The starting design was a nanobody (VHH) directed at a Myb-like domain-containing protein from Rhizophagus irregularis.

Target sequence: MENHQENTWPLYEEMLLFELVNEHGKKDWTLIASELAAKSFKKSSERTATNCKIKYDELFSNYYNPFIQQ

Starting nanobody: EVQLQASGGGLVQAGGSLRLSCAASGRTSFIVFMAWFRQAPGKEREFVTAIIWVDGIPSYTDSVKGRFTISRDNAKNTVYLEMNSLKPEDTAVYYCATLFFLGRGPFSRPSAYGYWGQGTQVTVSS

Folding the sequences together gives this model.
Amino acid sequence: MENHQENTWPLYEEMLLFELVNEHGKKDWTLIASELAAKSFKKSSERTATNCKIKYDELFSNYYNPFIQQ
Amino acid sequence: EVQLQASGGGLVQAGGSLRLSCAASGRTSFIVFMAWFRQAPGKEREFVTAIIWVDGIPSYTDSVKGRFTISRDNAKNTVYLEMNSLKPEDTAVYYCATLFFLGRGPFSRPSAYGYWGQGTQVTVSS
Repeated sequence: MENHQENTWPLYEEMLLFELVNEHGKKDWTLIASELAAKSFKKSSERTATNCKIKYDELFSNYYNPFIQQ
Repeated sequence: EVQLQASGGGLVQAGGSLRLSCAASGRTSFIVFMAWFRQAPGKEREFVTAIIWVDGIPSYTDSVKGRFTISRDNAKNTVYLEMNSLKPEDTAVYYCATLFFLGRGPFSRPSAYGYWGQGTQVTVSS
């Protein structure tokens, strides 16, 4: 069974992720992941470029999906 | 906390143009969307346009597409609303608002927005 707690990010990490994306743009996910891991005191293997991008896209889609075009 | 200062409203003839500005200050690093809403007398506040803060991708309500353009000046933490081919039905108080990270909801809903500027009046005469 997958570790459910590792798929659920603490709110402060979600905030850090969005702050770092605002700072660096949606370009250098390796840099974003490195800074996120350092600021959240996580191992780099837990916060990779890939899972930071996936988490960002997931949060954005789930929380802010546009509705006015329906 | 974020402070928003909207400006640029005024009186203009139908077919004319105006440019609104909304300057953000404070904790701008958590903004997800910046948006313009408008409220005509006796009506509910309605969505006009929004811009994704990080990449500048805009969305517009149907009645303003092709006439209004939203943009962001990254250096100034300021968004602009260029309004062209104005019509009397565009008359309203225009409000800028921010959808902050913790404000969760569709970006076209006023309830998703946590911080609002004071409005600026736009009046379009025939």

All structures and binding effects described here came from computational prediction, with no laboratory measurement. Residues are numbered sequentially along each chain, without an antibody numbering scheme.

The nanobody lay across a largely helical surface. Its CDR1 covered target Met15, Phe18, Phe60 and Tyr64 and hydrogen-bonded to Glu19 and Asn22. CDR2 reached target Val21, Lys26 and Phe60, while CDR3 stretched from target Leu11 to Tyr63, Tyr64 and Pro66. This design was the first lead.

## Valine 32 to isoleucine

Binder Val32, in CDR1, sat against target Phe18, Phe60 and Tyr64. With isoleucine there, predicted binding held, and the lead was unchanged. Ile32 met the same rings, suggesting room for an extra methylene but no reward for it. Elsewhere, binder Ser29 lost its hydrogen bond to target Glu19.

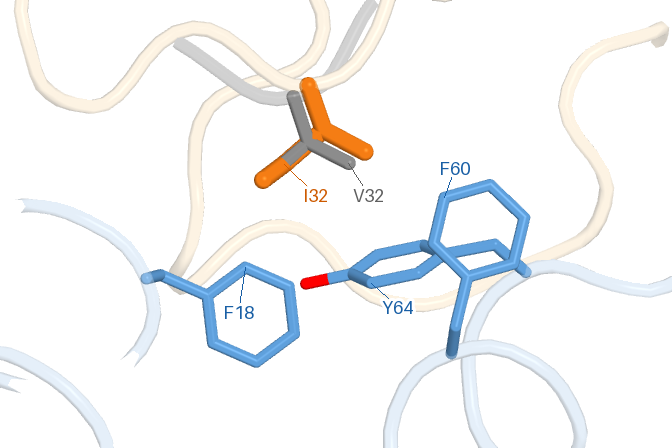
Valine 32 to isoleucine beside target Phe18, Phe60 and Tyr64, with the old side chain gray, the new one orange and target residues blue. Each close-up shows one of several predicted models, with close polar atoms joined by dashes; the text counts only contacts that most of the models share.

## Valine 54 to glutamate

Binder Val54, in CDR2, touched target Val21 and Lys26. The glutamate variant brought a large loss in predicted affinity and could not be placed reliably. Despite the nearby lysine, a charged group probably suited this nonpolar contact poorly.

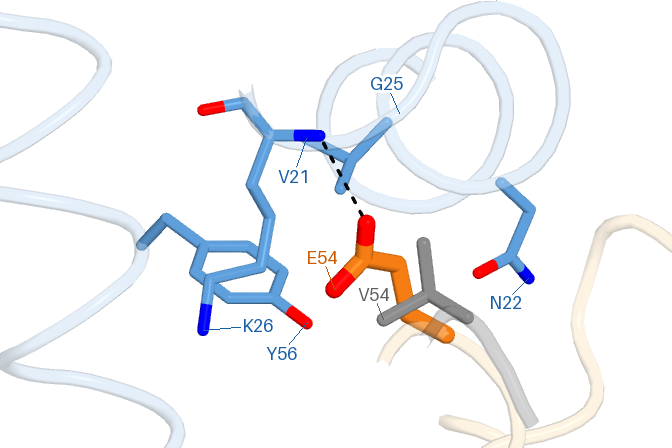
Valine 54 to glutamate, with target Val21, Asn22, Gly25, Lys26 and Tyr56.

## Valine 54 to glycine

Glycine next replaced the same valine beside target Val21 and Lys26. Predicted binding was much lower, again without a dependable pose. Removing the side chain presumably gave up the packing and loosened the loop.

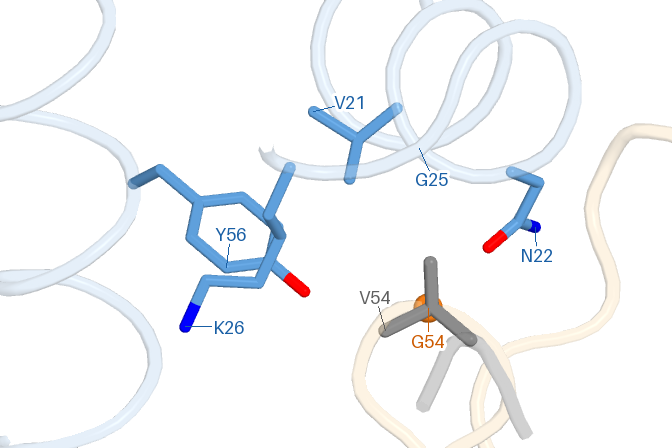
Valine 54 to glycine, with target Val21, Asn22, Gly25, Lys26 and Tyr56.

## Phenylalanine 33 to leucine

Binder Phe33, in CDR1, rested against target Phe60 and Tyr64. The leucine variant was likely a poorer binder than the current lead, and its placement was uncertain. Leucine is hydrophobic too, but may not have matched a flat ring's fit against aromatic neighbors.

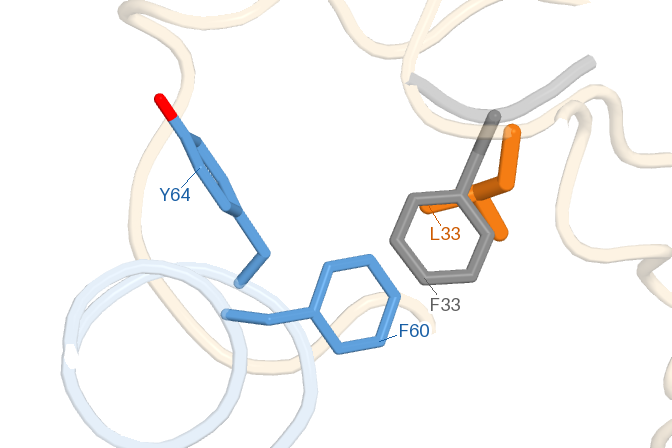
Phenylalanine 33 to leucine, with target Phe60 and Tyr64.

## Phenylalanine 107 to asparagine

Binder Phe107, in CDR3, lay on target Pro66. Asparagine here seemed to hurt predicted binding, and no trustworthy pose emerged. Aromatic rings stack well on proline, and a small amide was probably a weak substitute.

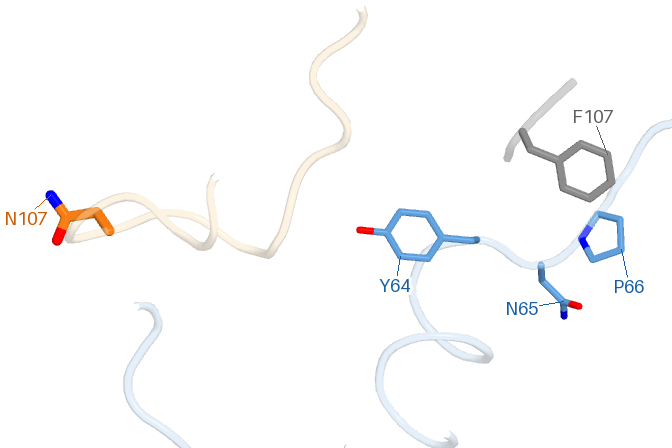
Phenylalanine 107 to asparagine, laid onto the earlier design's pose, with target Tyr64, Asn65 and Pro66.

## Aspartate 55 to glutamate

Binder Asp55, in CDR2, formed a salt bridge with target Lys26. Lengthening it to glutamate pointed to a large loss of predicted affinity and left the pose unresolved. Since the charge was preserved, aspartate's shorter reach or its influence on loop shape may have mattered.

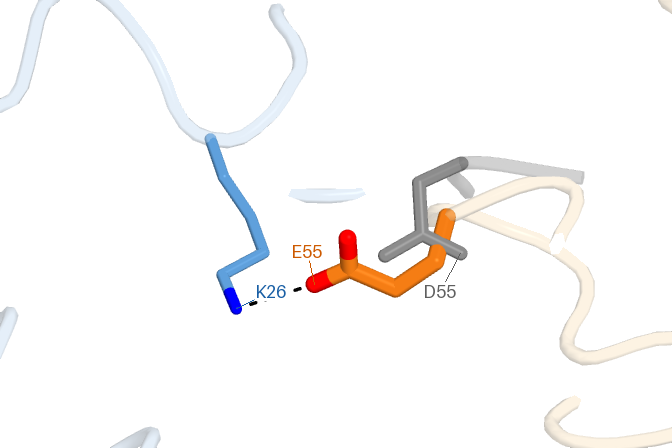
Aspartate 55 to glutamate, with target Lys26.

## Leucine 102 to methionine

Binder Leu102, in CDR3, contacted target Leu11. With methionine, predicted binding improved, and this variant became the current lead. Met102 kept that contact, and binder Phe107 gained a backbone-to-backbone hydrogen bond with target Tyr64, although the Ser29 bond to target Glu19 disappeared. The flexible, unbranched side chain may have let CDR3 settle more closely.

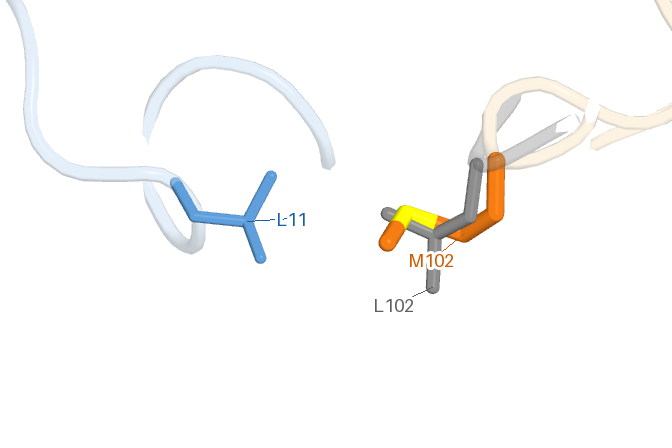
Leucine 102 to methionine, with target Leu11.

## Leucine 99 to valine

Binder Leu99, in CDR3, leaned on target Tyr64. The valine variant showed a steep loss in predicted affinity and had no reliable placement. Being shorter and branched nearer the backbone, valine perhaps could not meet the ring as leucine had.

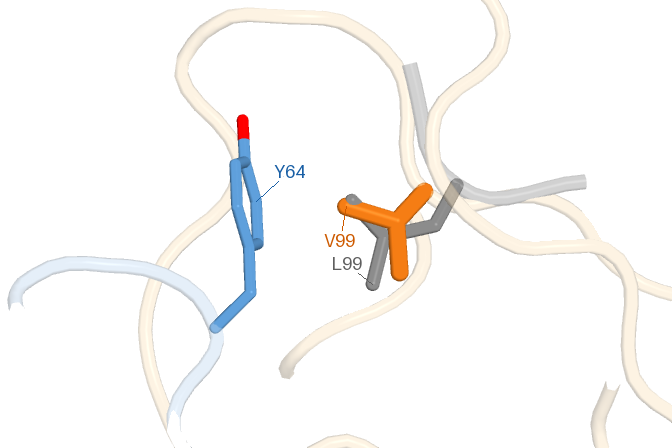
Leucine 99 to valine, with target Tyr64.

## Phenylalanine 107 to glycine

Binder Phe107 now both covered target Pro66 and bonded to the Tyr64 backbone. For glycine, predicted binding was lower. Gly107 only grazed target Asn65 and Pro66, and the backbone bond was gone. New contacts, from binder Phe33 to target Pro66 and binder Ser59 to target Phe67, apparently did not make up for the missing ring.

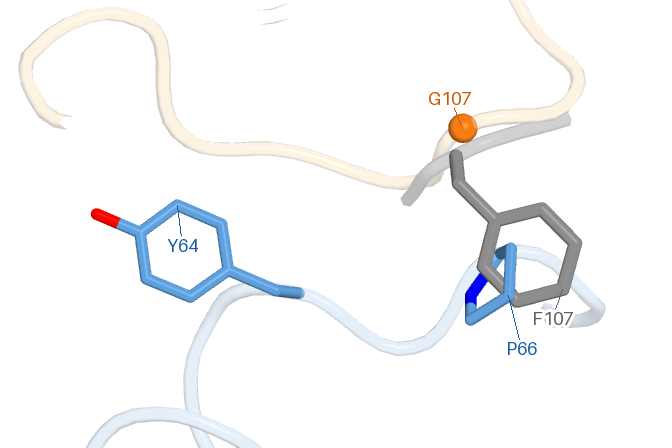
Phenylalanine 107 to glycine, with target Tyr64 and Pro66.

## Valine 54 to proline

In the current lead, binder Val54 nestled against target Val21, Gly25 and Lys26. The proline variant was likely a far poorer binder, with no convincing pose. Proline is small and nonpolar but constrains the backbone, so the three substitutions together suggested a need for both valine's packing and its loop geometry.

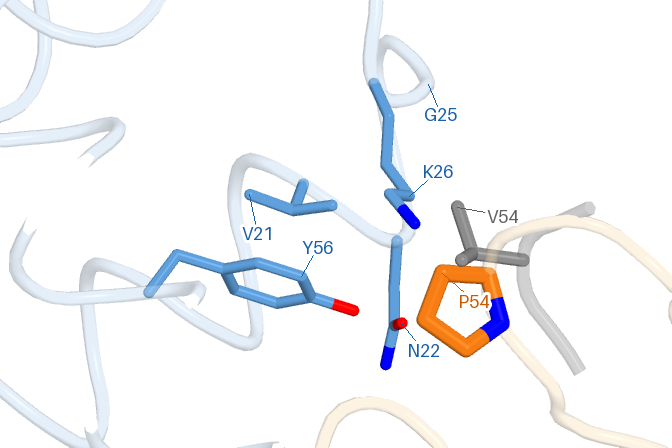
Valine 54 to proline, with target Val21, Asn22, Gly25, Lys26 and Tyr56.

## Phenylalanine 30 to leucine

Binder Phe30, in CDR1, lay against target Met15 and Glu19. Leucine seemed to help predicted binding greatly, and it joined Met102 in the current lead. Leu30 kept the same partners, and binder Ser29 recovered its hydrogen bond to target Glu19. The smaller side chain may have fitted the helix better; the recovered bond was a doubtful explanation alone, since earlier variants had lost it without a net predicted penalty.

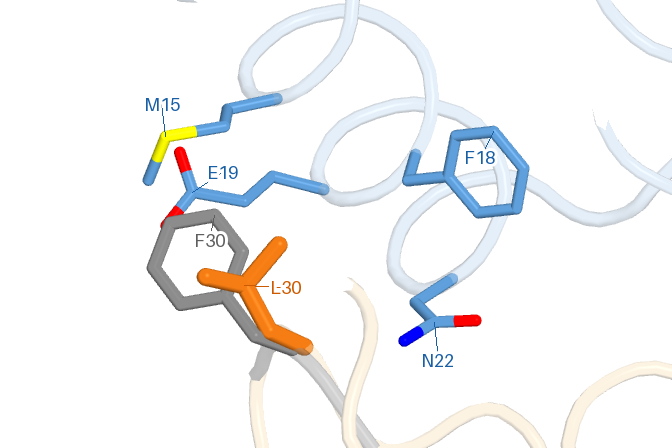
Phenylalanine 30 to leucine, with target Met15, Phe18, Glu19 and Asn22.

## Leucine 99 to phenylalanine

Binder Leu99, against target Tyr64, was next enlarged to phenylalanine. The prediction signaled a large affinity loss. Phe99 still reached Tyr64, but the nanobody shifted, bringing its Ile52 and Ser59 against target Phe67. Binder Phe33 left target Phe60, Pro106 left target Pro66, and Gly105 lost its backbone bond to target Tyr63. The ring was probably too bulky for the original arrangement.

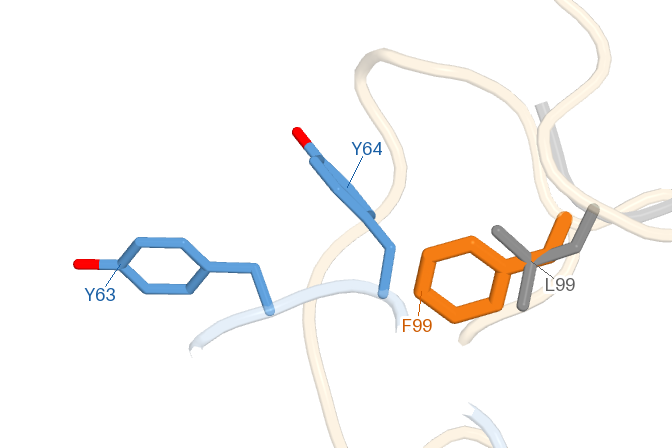
Leucine 99 to phenylalanine, with target Tyr63 and Tyr64.

## Leucine 99 to asparagine

Asparagine, similar in size but polar, then replaced Leu99 beside target Tyr64. Predicted binding worsened sharply. Asn99 hardly reached the tyrosine, binder Arg104 left target Tyr63, and the backbone bonds from binder Gly105 and Phe107 vanished. Leucine's particular shape and nonpolar surface appeared to support this whole stretch of CDR3.

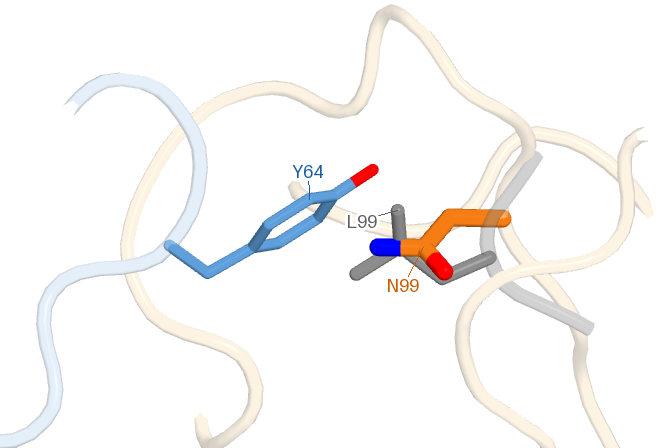
Leucine 99 to asparagine, with target Tyr64.

## Valine 32 to tryptophan

Binder Val32, among target Phe18, Phe60 and Tyr64, was changed to tryptophan. The result was a large predicted loss of affinity. Trp32 kept those partners and added target Leu59, while CDR3 picked up target Leu59, Ile68 and Gln69. However, binder Arg104 and Gly105 lost their hold on target Tyr63, and Pro106 left target Pro66. A site that tolerated isoleucine apparently could not take an indole without displacing CDR3.

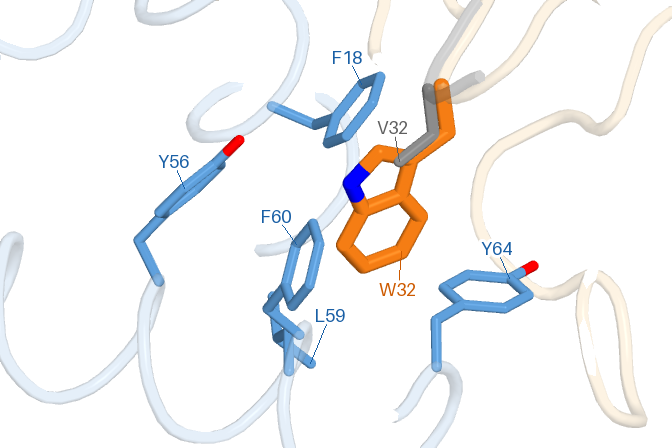
Valine 32 to tryptophan, with target Phe18, Tyr56, Leu59, Phe60 and Tyr64.

## Isoleucine 52 to valine

Binder Ile52, in CDR2, touched target Phe60. For valine, predicted binding was higher, and the substitution was carried into the current lead. Val52 still met Phe60, so the contacts did not explain the gain; relief of crowding was one possibility.

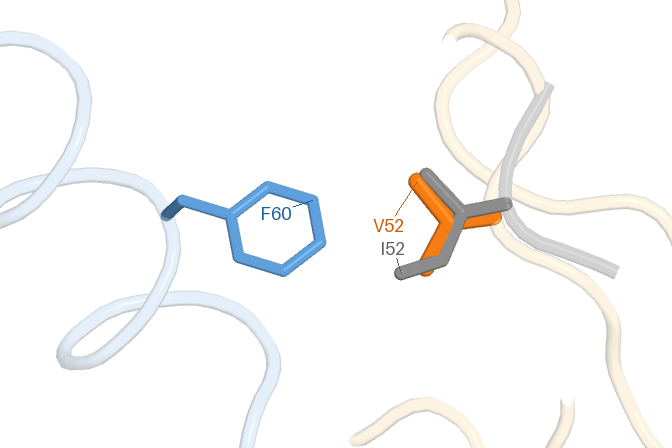
Isoleucine 52 to valine, with target Phe60.

## Arginine 104 to glutamate

Binder Arg104, in CDR3, lay along target Tyr63. The glutamate variant was likely on par with the current lead and was not adopted. Glu104 had no stable partner, and the pose moved. Binder Arg27 formed a salt bridge with target Glu19, and binder Val32 and Phe33 met target Tyr63. Meanwhile, binder Val32 and Leu99 left target Tyr64, and Val54 left target Gly25. These gains and losses may have canceled.

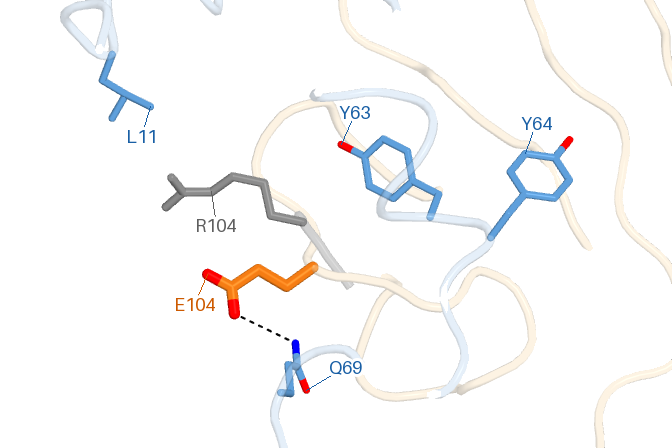
Arginine 104 to glutamate, with target Leu11, Tyr63, Tyr64 and Gln69.

## Phenylalanine 107 to asparagine, in the current lead

Binder Phe107, by now touching target Asn65 and Pro66 and bonded to the Tyr64 backbone, was again changed to asparagine. This seemed to hurt predicted binding, and the lead stood. In a shifted pose, Asn107 lay against target Tyr64 and binder Arg27 paired with target Glu19, but binder Phe101, Gly105 and Asn107 lacked the lead's backbone bonds. As with glycine, losing the ring probably removed an anchor for CDR3.

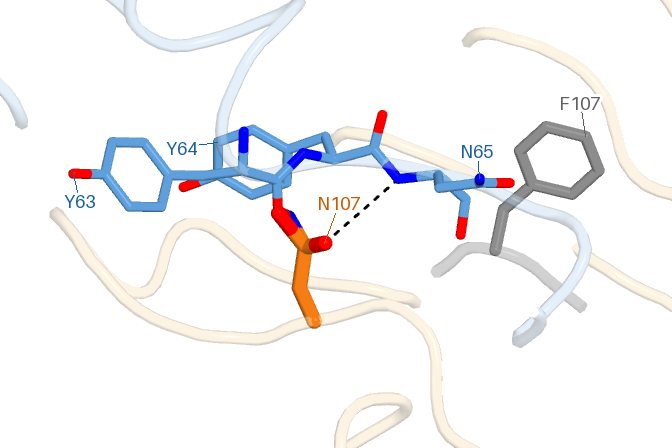
Phenylalanine 107 to asparagine, with the old binder laid onto the new pose and target Tyr63, Tyr64 and Asn65 drawn.

## What the predictions favored

The best design combined leucine 102 to methionine, phenylalanine 30 to leucine and isoleucine 52 to valine. It was predicted to bind far better than the start, with a confidently modeled interface.

Final nanobody: EVQLQASGGGLVQAGGSLRLSCAASGRTSLIVFMAWFRQAPGKEREFVTAIVWVDGIPSYTDSVKGRFTISRDNAKNTVYLEMNSLKPEDTAVYYCATLFFMGRGPFSRPSAYGYWGQGTQVTVSS

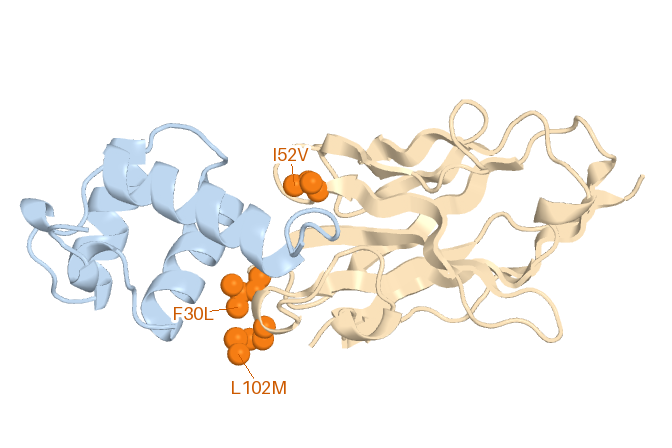
The whole final complex, with the target pale blue, the binder pale orange and side chains that differ from the start as orange spheres.

The predictions favored closely sized hydrophobic side chains around target Phe18, Phe60 and Tyr64: valine or isoleucine at binder position 32, phenylalanine at 33, valine at 52 and leucine at 99. Along the helix bearing target Leu11 and Met15, they preferred leucine at binder 30 and methionine at 102. Binder Phe101 also spanned that helix, though it was never varied.

At the edges, they favored binder Val54 and Asp55 by target Lys26, and Phe107 over target Pro66. The best design also kept hydrogen bonds from the CDR1 backbone to target Asn22 and from the CDR3 backbone to target Tyr63 and Tyr64. Binder Arg104 appeared replaceable, though with a change of pose.

The predictions argued against large rings at binder 32 or 99, a shorter or polar residue at 99, charge or altered backbone freedom at 54, a longer acid at 55, and removing the rings at 33 or 107. Extra contacts brought no predicted benefit when they cost CDR3 its backbone bonds to the target.